Q: The target is a putative transcriptional regulator from Sphaerotilaceae, possibly one domain of it: MIQCHVGRLMARDGLRVADVARATGLNRSTVTALARGRATRIELPHVEALCGLLGCTVGDLFEYIADGQQPVLTRSEGERHP

The starting antibody Fv, with heavy (HC) and light (LC) chains each numbered sequentially, is: VH: QVQLQESGPGLVKPSETLSLTCTVSGFNMKDLRVHWVRQAPGKGLEWLGVIYGDGRTNYNTPFTSRLTISVDTSKNQFSLKLSSVTAADTAVYYCARQAASALDHWGQGTLVTVSS VL: EIVLTQSPDFQSVTPKEKVTITCRASQSVFALLHWYQQKPDQSPKLLIKHATTLESGIPSRFSGSGSGTDFTLTINSLEAEDAATYYCQQSFSMIPTFGQGTKLEIK

Co-folded model of the target and the binder:
Amino acid sequence: MIQCHVGRLMARDGLRVADVARATGLNRSTVTALARGRATRIELPHVEALCGLLGCTVGDLFEYIADGQQPVLTRSEGERHP
Amino acid sequence: QVQLQESGPGLVKPSETLSLTCTVSGFNMKDLRVHWVRQAPGKGLEWLGVIYGDGRTNYNTPFTSRLTISVDTSKNQFSLKLSSVTAADTAVYYCARQAASALDHWGQGTLVTVSS
Amino acid sequence: EIVLTQSPDFQSVTPKEKVTITCRASQSVFALLHWYQQKPDQSPKLLIKHATTLESGIPSRFSGSGSGTDFTLTINSLEAEDAATYYCQQSFSMIPTFGQGTKLEIK
Repeated sequence: MIQCHVGRLMARDGLRVADVARATGLNRSTVTALARGRATRIELPHVEALCGLLGCTVGDLFEYIADGQQPVLTRSEGERHP
Repeated sequence: QVQLQESGPGLVKPSETLSLTCTVSGFNMKDLRVHWVRQAPGKGLEWLGVIYGDGRTNYNTPFTSRLTISVDTSKNQFSLKLSSVTAADTAVYYCARQAASALDHWGQGTLVTVSS
Repeated sequence: EIVLTQSPDFQSVTPKEKVTITCRASQSVFALLHWYQQKPDQSPKLLIKHATTLESGIPSRFSGSGSGTDFTLTINSLEAEDAATYYCQQSFSMIPTFGQGTKLEIK
């Protein structure tokens, strides 16, 4: 599965849906879907804008999780958010 | 209430290593993203690099071979080391905090002069 | 590298006038463009983040507009204390860059 970390990174930075939409050009419903982990697609230019806004890499936004594994990006020493 | 303050020697000899410390208060070190920016006398701002609280770094391309940025969370300190300095490295050096991609708090800056 | 070109480099201005400073990016930075003010012998101060958002504590005479490649900082009634150098900065790239600066002086 692909874990989306946009919501957690938004909370880290105190960003609301409207803030992200305005900064990245994404529509608000897409930002909401990303924040809730329900998004199914995203255009690469918007991925780049999210990386710029959140100060992170693509791997920080989306994490591939093999069956029976837990997210690494939410573990203590493995977290890349500041 | 976030505060940053740079410190270090004001004079460095050519070919030696410039070493600076940024001391931070009023912020959680794990969430802290600190940038280093410099300004040569009479010139504009030049971004050097960033370090996150987990120790990950990213450096501006011209500095990748000479620059090391590190963090000591037990001391609330960030360090910058720039090796093999020349007169072109004479500048005021700032540390600044990143919040939502902007640099919202800056230290007062410290002048480093490289005597040639 | 994303190059930010400010215009003008320098402007001598009269108090109470409207001042406009532009910043043009060599490629789209979306709205990840920020404005800083630097007074002589001081560190830069964030004025506007994300192209249009006024930072807390900044007077309402400052405003920002634009997205993509073309951005504007406006001072709607210049005060003497606004004499400073102004920088735009993009944070879209992993390597942020600054514009060359615009110096405002009071006539």

A: All structures and binding effects discussed here are computed predictions, not measurements.

Q: Would LC F92Y be considered an affinity-maturing change?

A: No, predicted affinity stays about flat. In CDR-L3, either ring rests against target E48 and A49. Tyrosine adds a hydrogen bond to the target P45 backbone, but HC contacts with target R80 and P82 disappear. The starting design stays.

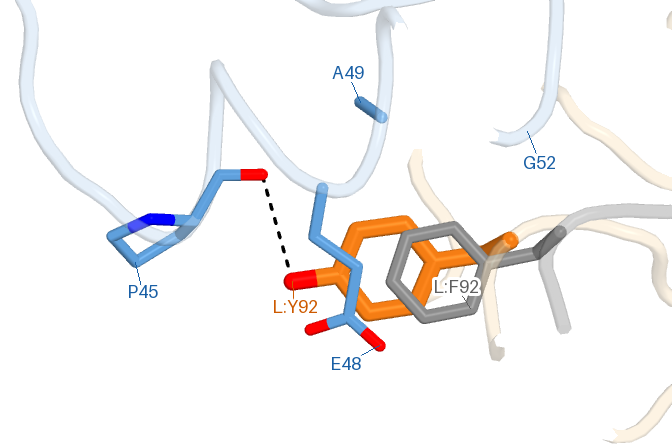
LC F92Y, with the old side chain gray, the new one orange, and target P45, E48 and A49 blue. The close-ups each come from a single predicted structure, whose polar contacts are dashed; the discussion ignores those that don't recur across predictions.

Q: With HC D31I + LC H50W, does the binder become less sticky?

A: Yes, it is predicted to be less sticky. HC D31 has no stable contact to lose, whereas LC H50 touches target R22, A23 and L53. Tryptophan may crowd that patch, but the candidate cannot be placed reliably, and neither substitution can be blamed alone. Both are dropped.

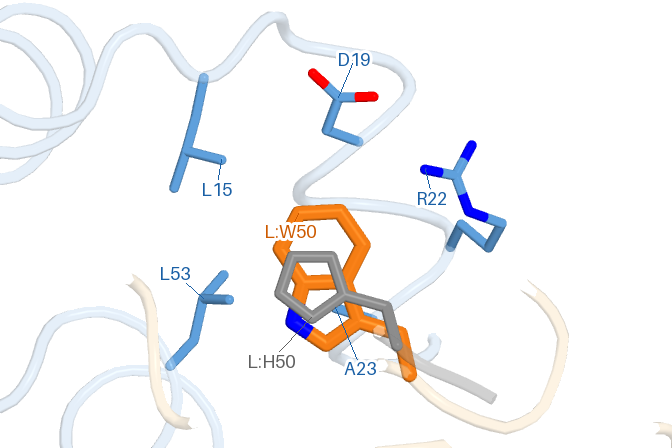
LC H50W beside target R22, A23 and L53.

Q: Would HC D31E likely compromise the binder's hold?

A: Unlikely; the modelled hold stays about the same. The longer acid in CDR-H1 reaches target R12 without forming a salt bridge, while contacts with target R80 and P82 fall away. Aspartate stays.

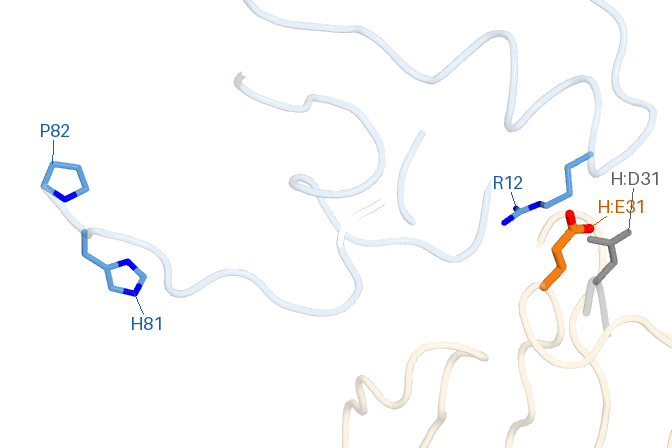
HC D31E near target R12, H81 and P82.

Q: Evaluate the effect of HC R56Y on affinity.

A: Predicted affinity decreases sharply. This CDR-H2 arginine forms a salt bridge with target D60 and hydrogen-bonds to the target R80 backbone. Tyrosine yields no trustworthy binding geometry, plausibly because a neutral ring cannot replace the charge pair. Arginine stays.

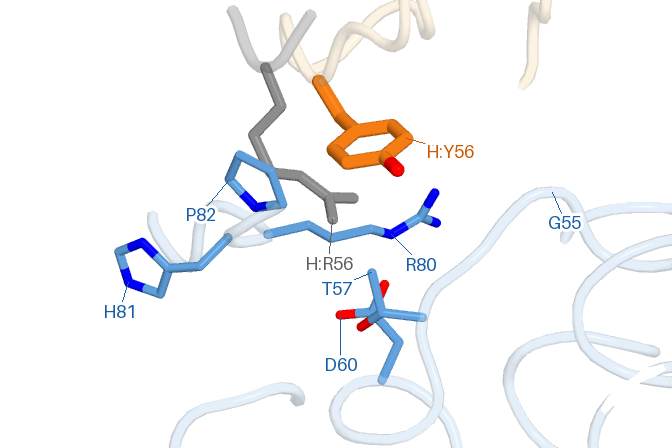
HC R56Y near target D60 and R80.

Q: Assume HC A99Y + LC T52S is introduced. Is binding predicted to drop?

A: No, it's predicted to rise substantially. In CDR-H3, HC A99 has no lasting contact, but tyrosine lies against target D13 and hydrogen-bonds to the backbone of target D13 and G14. Neighbouring HC A100 gains a backbone hydrogen bond to target D13, and HC D31 meets target R12. LC T52S gives up a hydrogen bond to target R22. The contacts point toward tyrosine, though this pair cannot separate the effects. It becomes the best design so far.

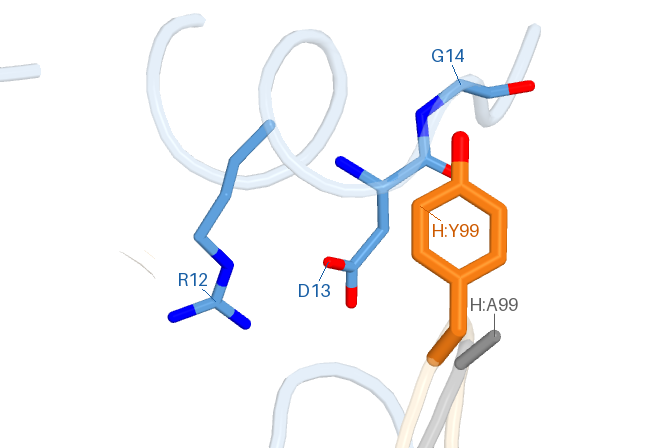
HC A99Y beside target R12, D13 and G14.

Q: Tell me plainly whether HC Y52W helps or harms binding.

A: It helps, in the prediction. The CDR-H2 tyrosine hydrogen-bonds to the target G55 backbone, while tryptophan only grazes target G55 and C56, so the local contacts don't explain the gain. Elsewhere, HC R33 and HC S101 gain hydrogen bonds to the backbone of target L54 and L53, respectively, perhaps reflecting better seating. Tryptophan is carried forward.

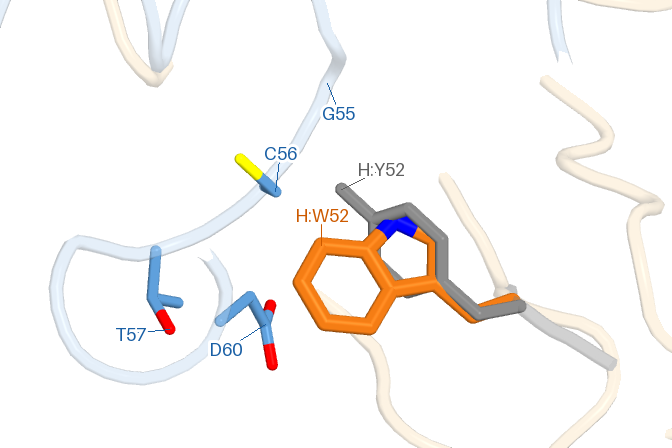
HC Y52W beside target G55 and C56.

Q: Would HC D31N + LC F92H count as affinity maturation?

A: No, it erodes predicted affinity. HC N31 still meets target R12, and LC H92 still meets target E48 and A49, so the contacts offer no explanation. Losing a negative charge near arginine could matter, as could the more polar ring. Neither is kept.

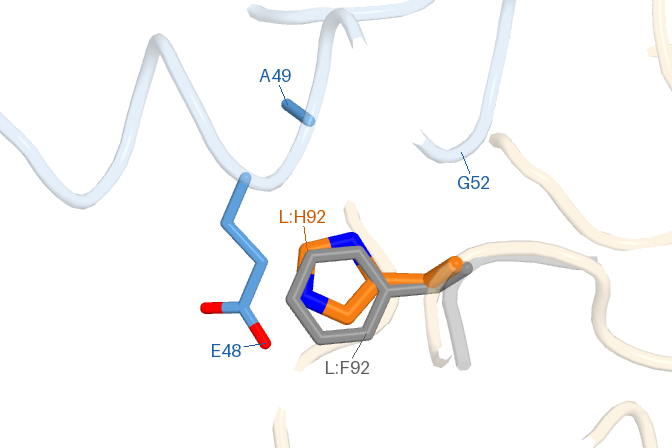
LC F92H beside target E48 and A49.

Q: Does HC D31S + HC S101N make the binder less sticky?

A: Yes, far less sticky by prediction. Beforehand, HC D31 touches target R12, and HC S101 sits against target L53, their backbones hydrogen-bonded. Afterward, no dependable arrangement emerges. Asparagine may be too bulky for that close approach, but the lost acid could also contribute. The pair is discarded.

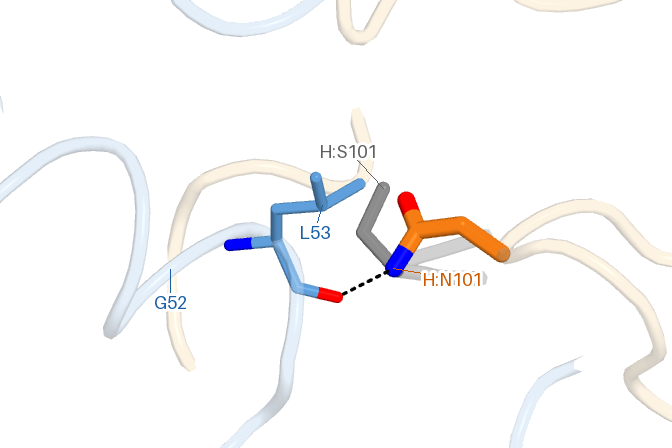
HC S101N beside target G52 and L53.

Q: Is HC R56S likely to compromise the hold?

A: Yes, the computed hold weakens greatly. Short, neutral serine loses the salt bridge to target D60 and finds no replacement. Together with the tyrosine result, this suggests that the position needs positive charge with reach. Arginine stays.

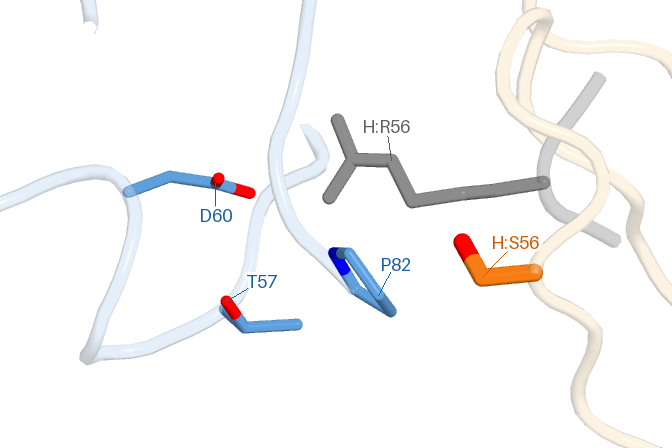
HC R56S near target T57 and D60.

Q: How does LC H50A affect affinity?

A: Predicted affinity decreases steeply. The CDR-L2 histidine nestles against target A23 and L53, and alanine loses that packing. Its backbone and LC S52 gain hydrogen bonds to target R22, but these apparently cannot make up for uncovering the nonpolar patch. Histidine stays.

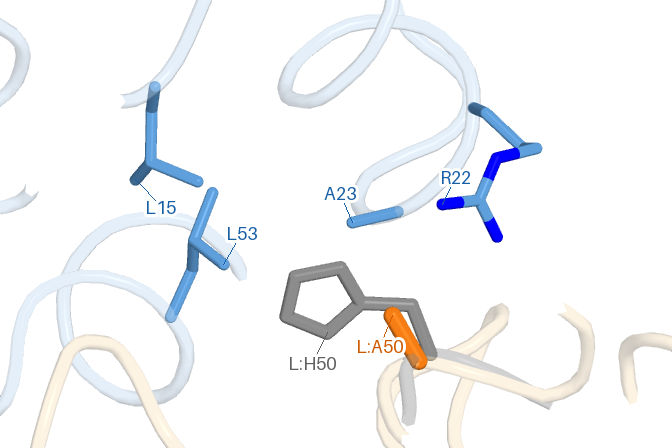
LC H50A beside target R22, A23 and L53.

Q: Suppose HC S101G is introduced. Is binding predicted to drop?

A: No, it's predicted to rise. Glycine gives up serine's packing against target L53 but preserves the hydrogen bond between their backbones, and HC R33 gains contact with target G55. Having no side chain may let CDR-H3 settle with less strain. This candidate becomes the best design so far.

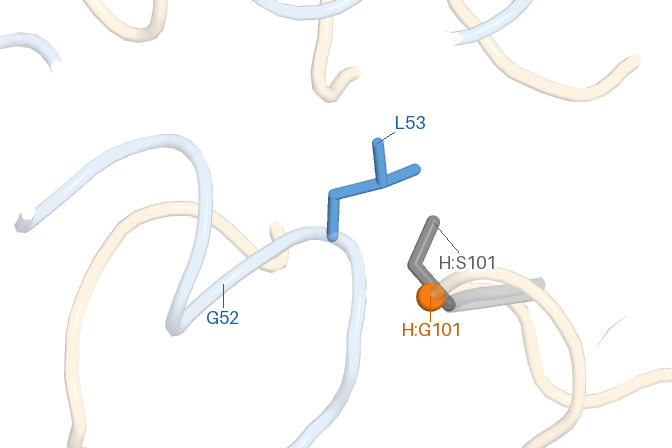
HC S101G beside target G52 and L53.

Q: Does HC Y99A help or harm binding?

A: It harms predicted binding. Alanine only brushes target D13, losing the ring's packing and the hydrogen bonds to the backbone of target D13 and G14. This isolates the tyrosine and supports its contribution to the earlier paired gain. It stays.

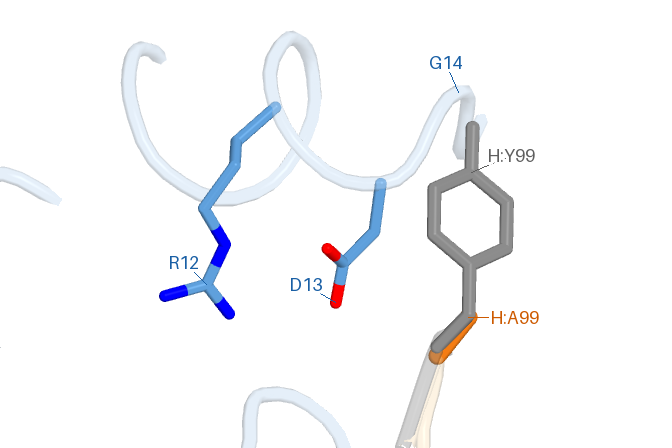
HC Y99A beside target D13 and G14.

Q: Would HC Y99A + LC F30R be an affinity-maturing change?

A: No, it severely erodes predicted affinity. Besides losing the tyrosine's contacts, it replaces a CDR-L1 ring lying across target T24, P45 and A49. Arginine hydrogen-bonds to the target T24 backbone but leaves target P45, and LC L32 loses target A49. The drop exceeds that for HC Y99A alone, suggesting that this largely nonpolar patch prefers phenylalanine. Neither is kept.

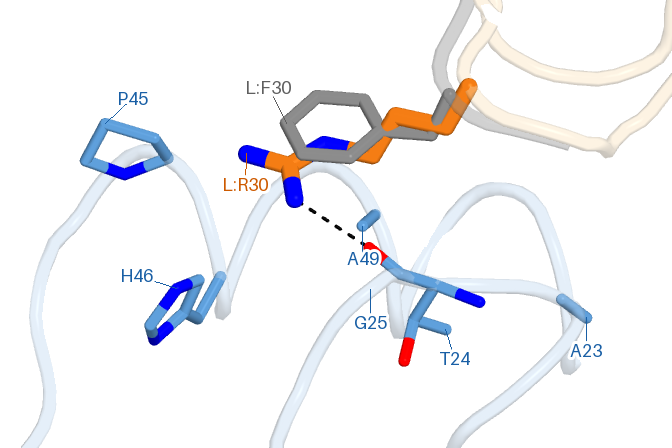
LC F30R beside target T24, P45 and A49.

Q: With HC R33Y, does the binder become less sticky?

A: Yes, much less sticky in the model. Although close to the like charge of target R12, this CDR-H1 arginine forms a salt bridge with target D13 and hydrogen-bonds to the target L54 backbone. Tyrosine hydrogen-bonds to target R12 but loses both links, and HC Y99 loses its bond to target G14. Those losses seem to outweigh any relief from repulsion, and arginine stays.

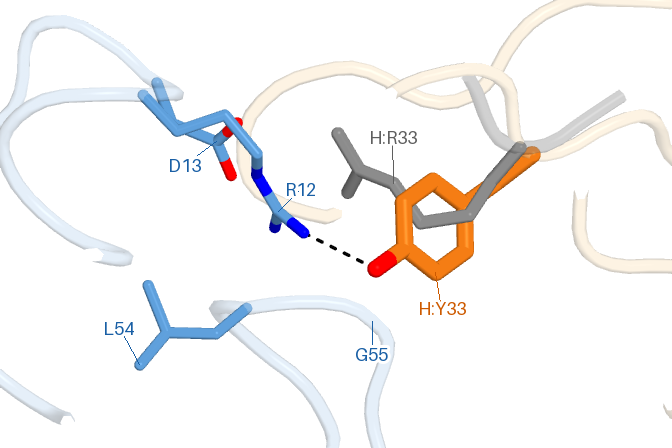
HC R33Y among target R12, D13, L54 and G55.

Q: Would HC R33Y + LC F92L likely compromise the hold?

A: Yes, the hold is expected to weaken. HC Y33 hydrogen-bonds to target R12 and the target G55 backbone, but the salt bridge is again missing. Leucine covers target E48 and A49 as phenylalanine does. The loss is milder than with HC R33Y alone, so leucine may compensate somewhat in this setting. The pair is dropped.

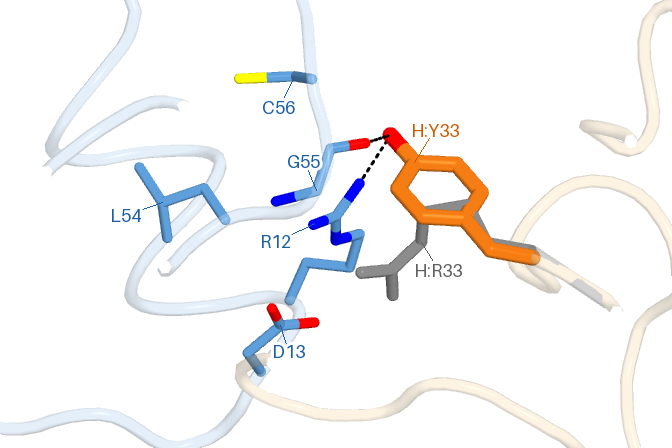
HC R33Y near target R12, D13, G55 and C56.

Q: Evaluate LC F92Y again, now on the best design so far.

A: There is no discernible effect on predicted affinity. Tyrosine retains the packing against target E48 and A49 and adds a hydrogen bond to that glutamate. The bond may merely repay the cost of displacing water. Phenylalanine stays.

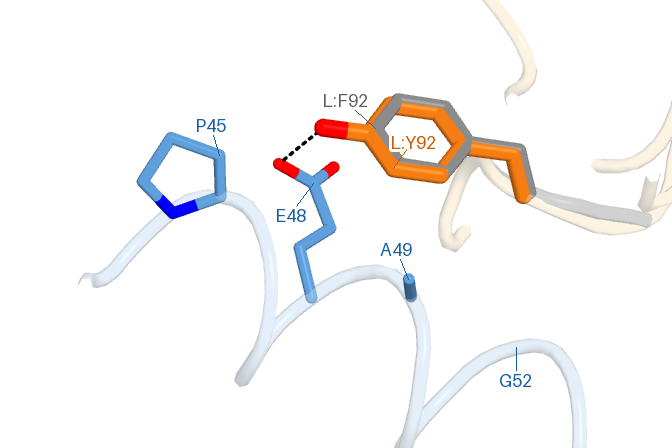
LC F92Y beside target P45, E48 and A49.

Q: If HC K30N is introduced, is binding predicted to drop?

A: No, it's predicted to stay roughly level. The CDR-H1 lysine touches target E77 and hydrogen-bonds to its backbone. Asparagine makes no persistent contact, and the binder shifts position. The lysine contact therefore looks dispensable, but the substitution is not adopted.

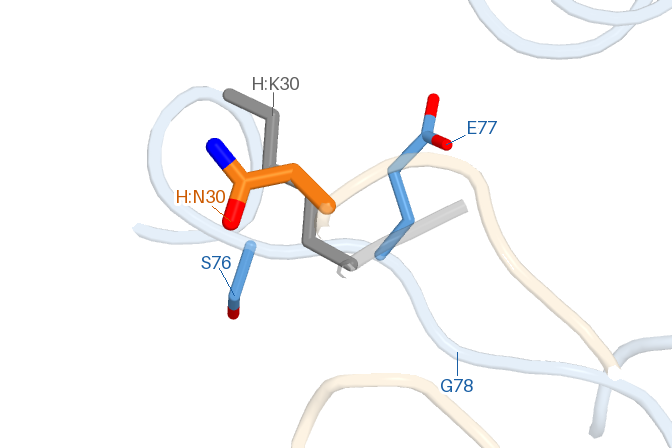
HC K30N near target S76, E77 and G78.

Q: Plainly, does HC K30Y + HC A100V help or harm?

A: Neither, really, according to the prediction. Tyrosine hydrogen-bonds to target E77 and also reaches target R80. Valine touches target D13 and L15, but alanine's backbone hydrogen bond to target D13 goes, as does the bond from HC Y99 to target G14. Gains and losses may cancel, and the pair is not kept.

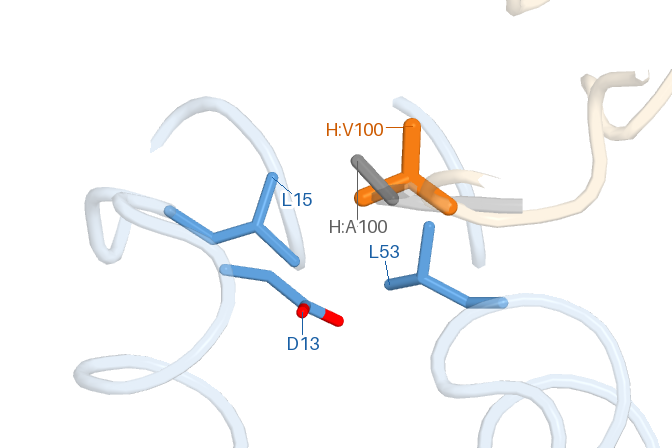
HC A100V beside target D13, L15 and L53.

Q: Which design is best overall?

A: The one carrying HC Y52W + HC A99Y + HC S101G + LC T52S, which is predicted to bind far better than the start. Its interface is modelled with confidence, and there HC W52 rests against target G55 and hydrogen-bonds to its backbone. Its sequence is: VH: QVQLQESGPGLVKPSETLSLTCTVSGFNMKDLRVHWVRQAPGKGLEWLGVIWGDGRTNYNTPFTSRLTISVDTSKNQFSLKLSSVTAADTAVYYCARQYAGALDHWGQGTLVTVSS VL: EIVLTQSPDFQSVTPKEKVTITCRASQSVFALLHWYQQKPDQSPKLLIKHASTLESGIPSRFSGSGSGTDFTLTINSLEAEDAATYYCQQSFSMIPTFGQGTKLEIK

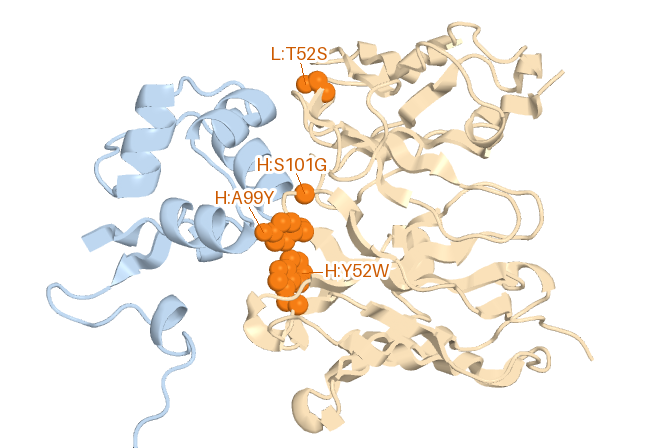
The whole final complex, with the target pale blue, the binder pale orange, and side chains that differ from the start as orange spheres.

Q: What does this target want from a binder?

A: The predictions favor long, positive side chains facing its aspartates: HC R33 for target D13, and HC R56 for target D60. They also favor well-placed rings: HC Y99 reaching the backbone of target D13 and G14, HC W52 beside target G55, LC H50 over target A23 and L53, and probably LC F30 across target T24, P45 and A49. Where the binder's backbone meets that of target L53, they prefer the minimal HC G101.

There is more latitude at HC K30, while HC D31 accepts glutamate and LC F92 accepts tyrosine. The predictions argue against neutralizing either arginine or trimming HC Y99 or LC H50 to alanine. Paired substitutions suggest, less firmly, avoiding extra bulk at LC H50 and HC G101, a charge at LC F30, and loss of the acid at HC D31. An added hydrogen bond alone is no assurance of better predicted binding, especially when it costs a salt bridge or close packing.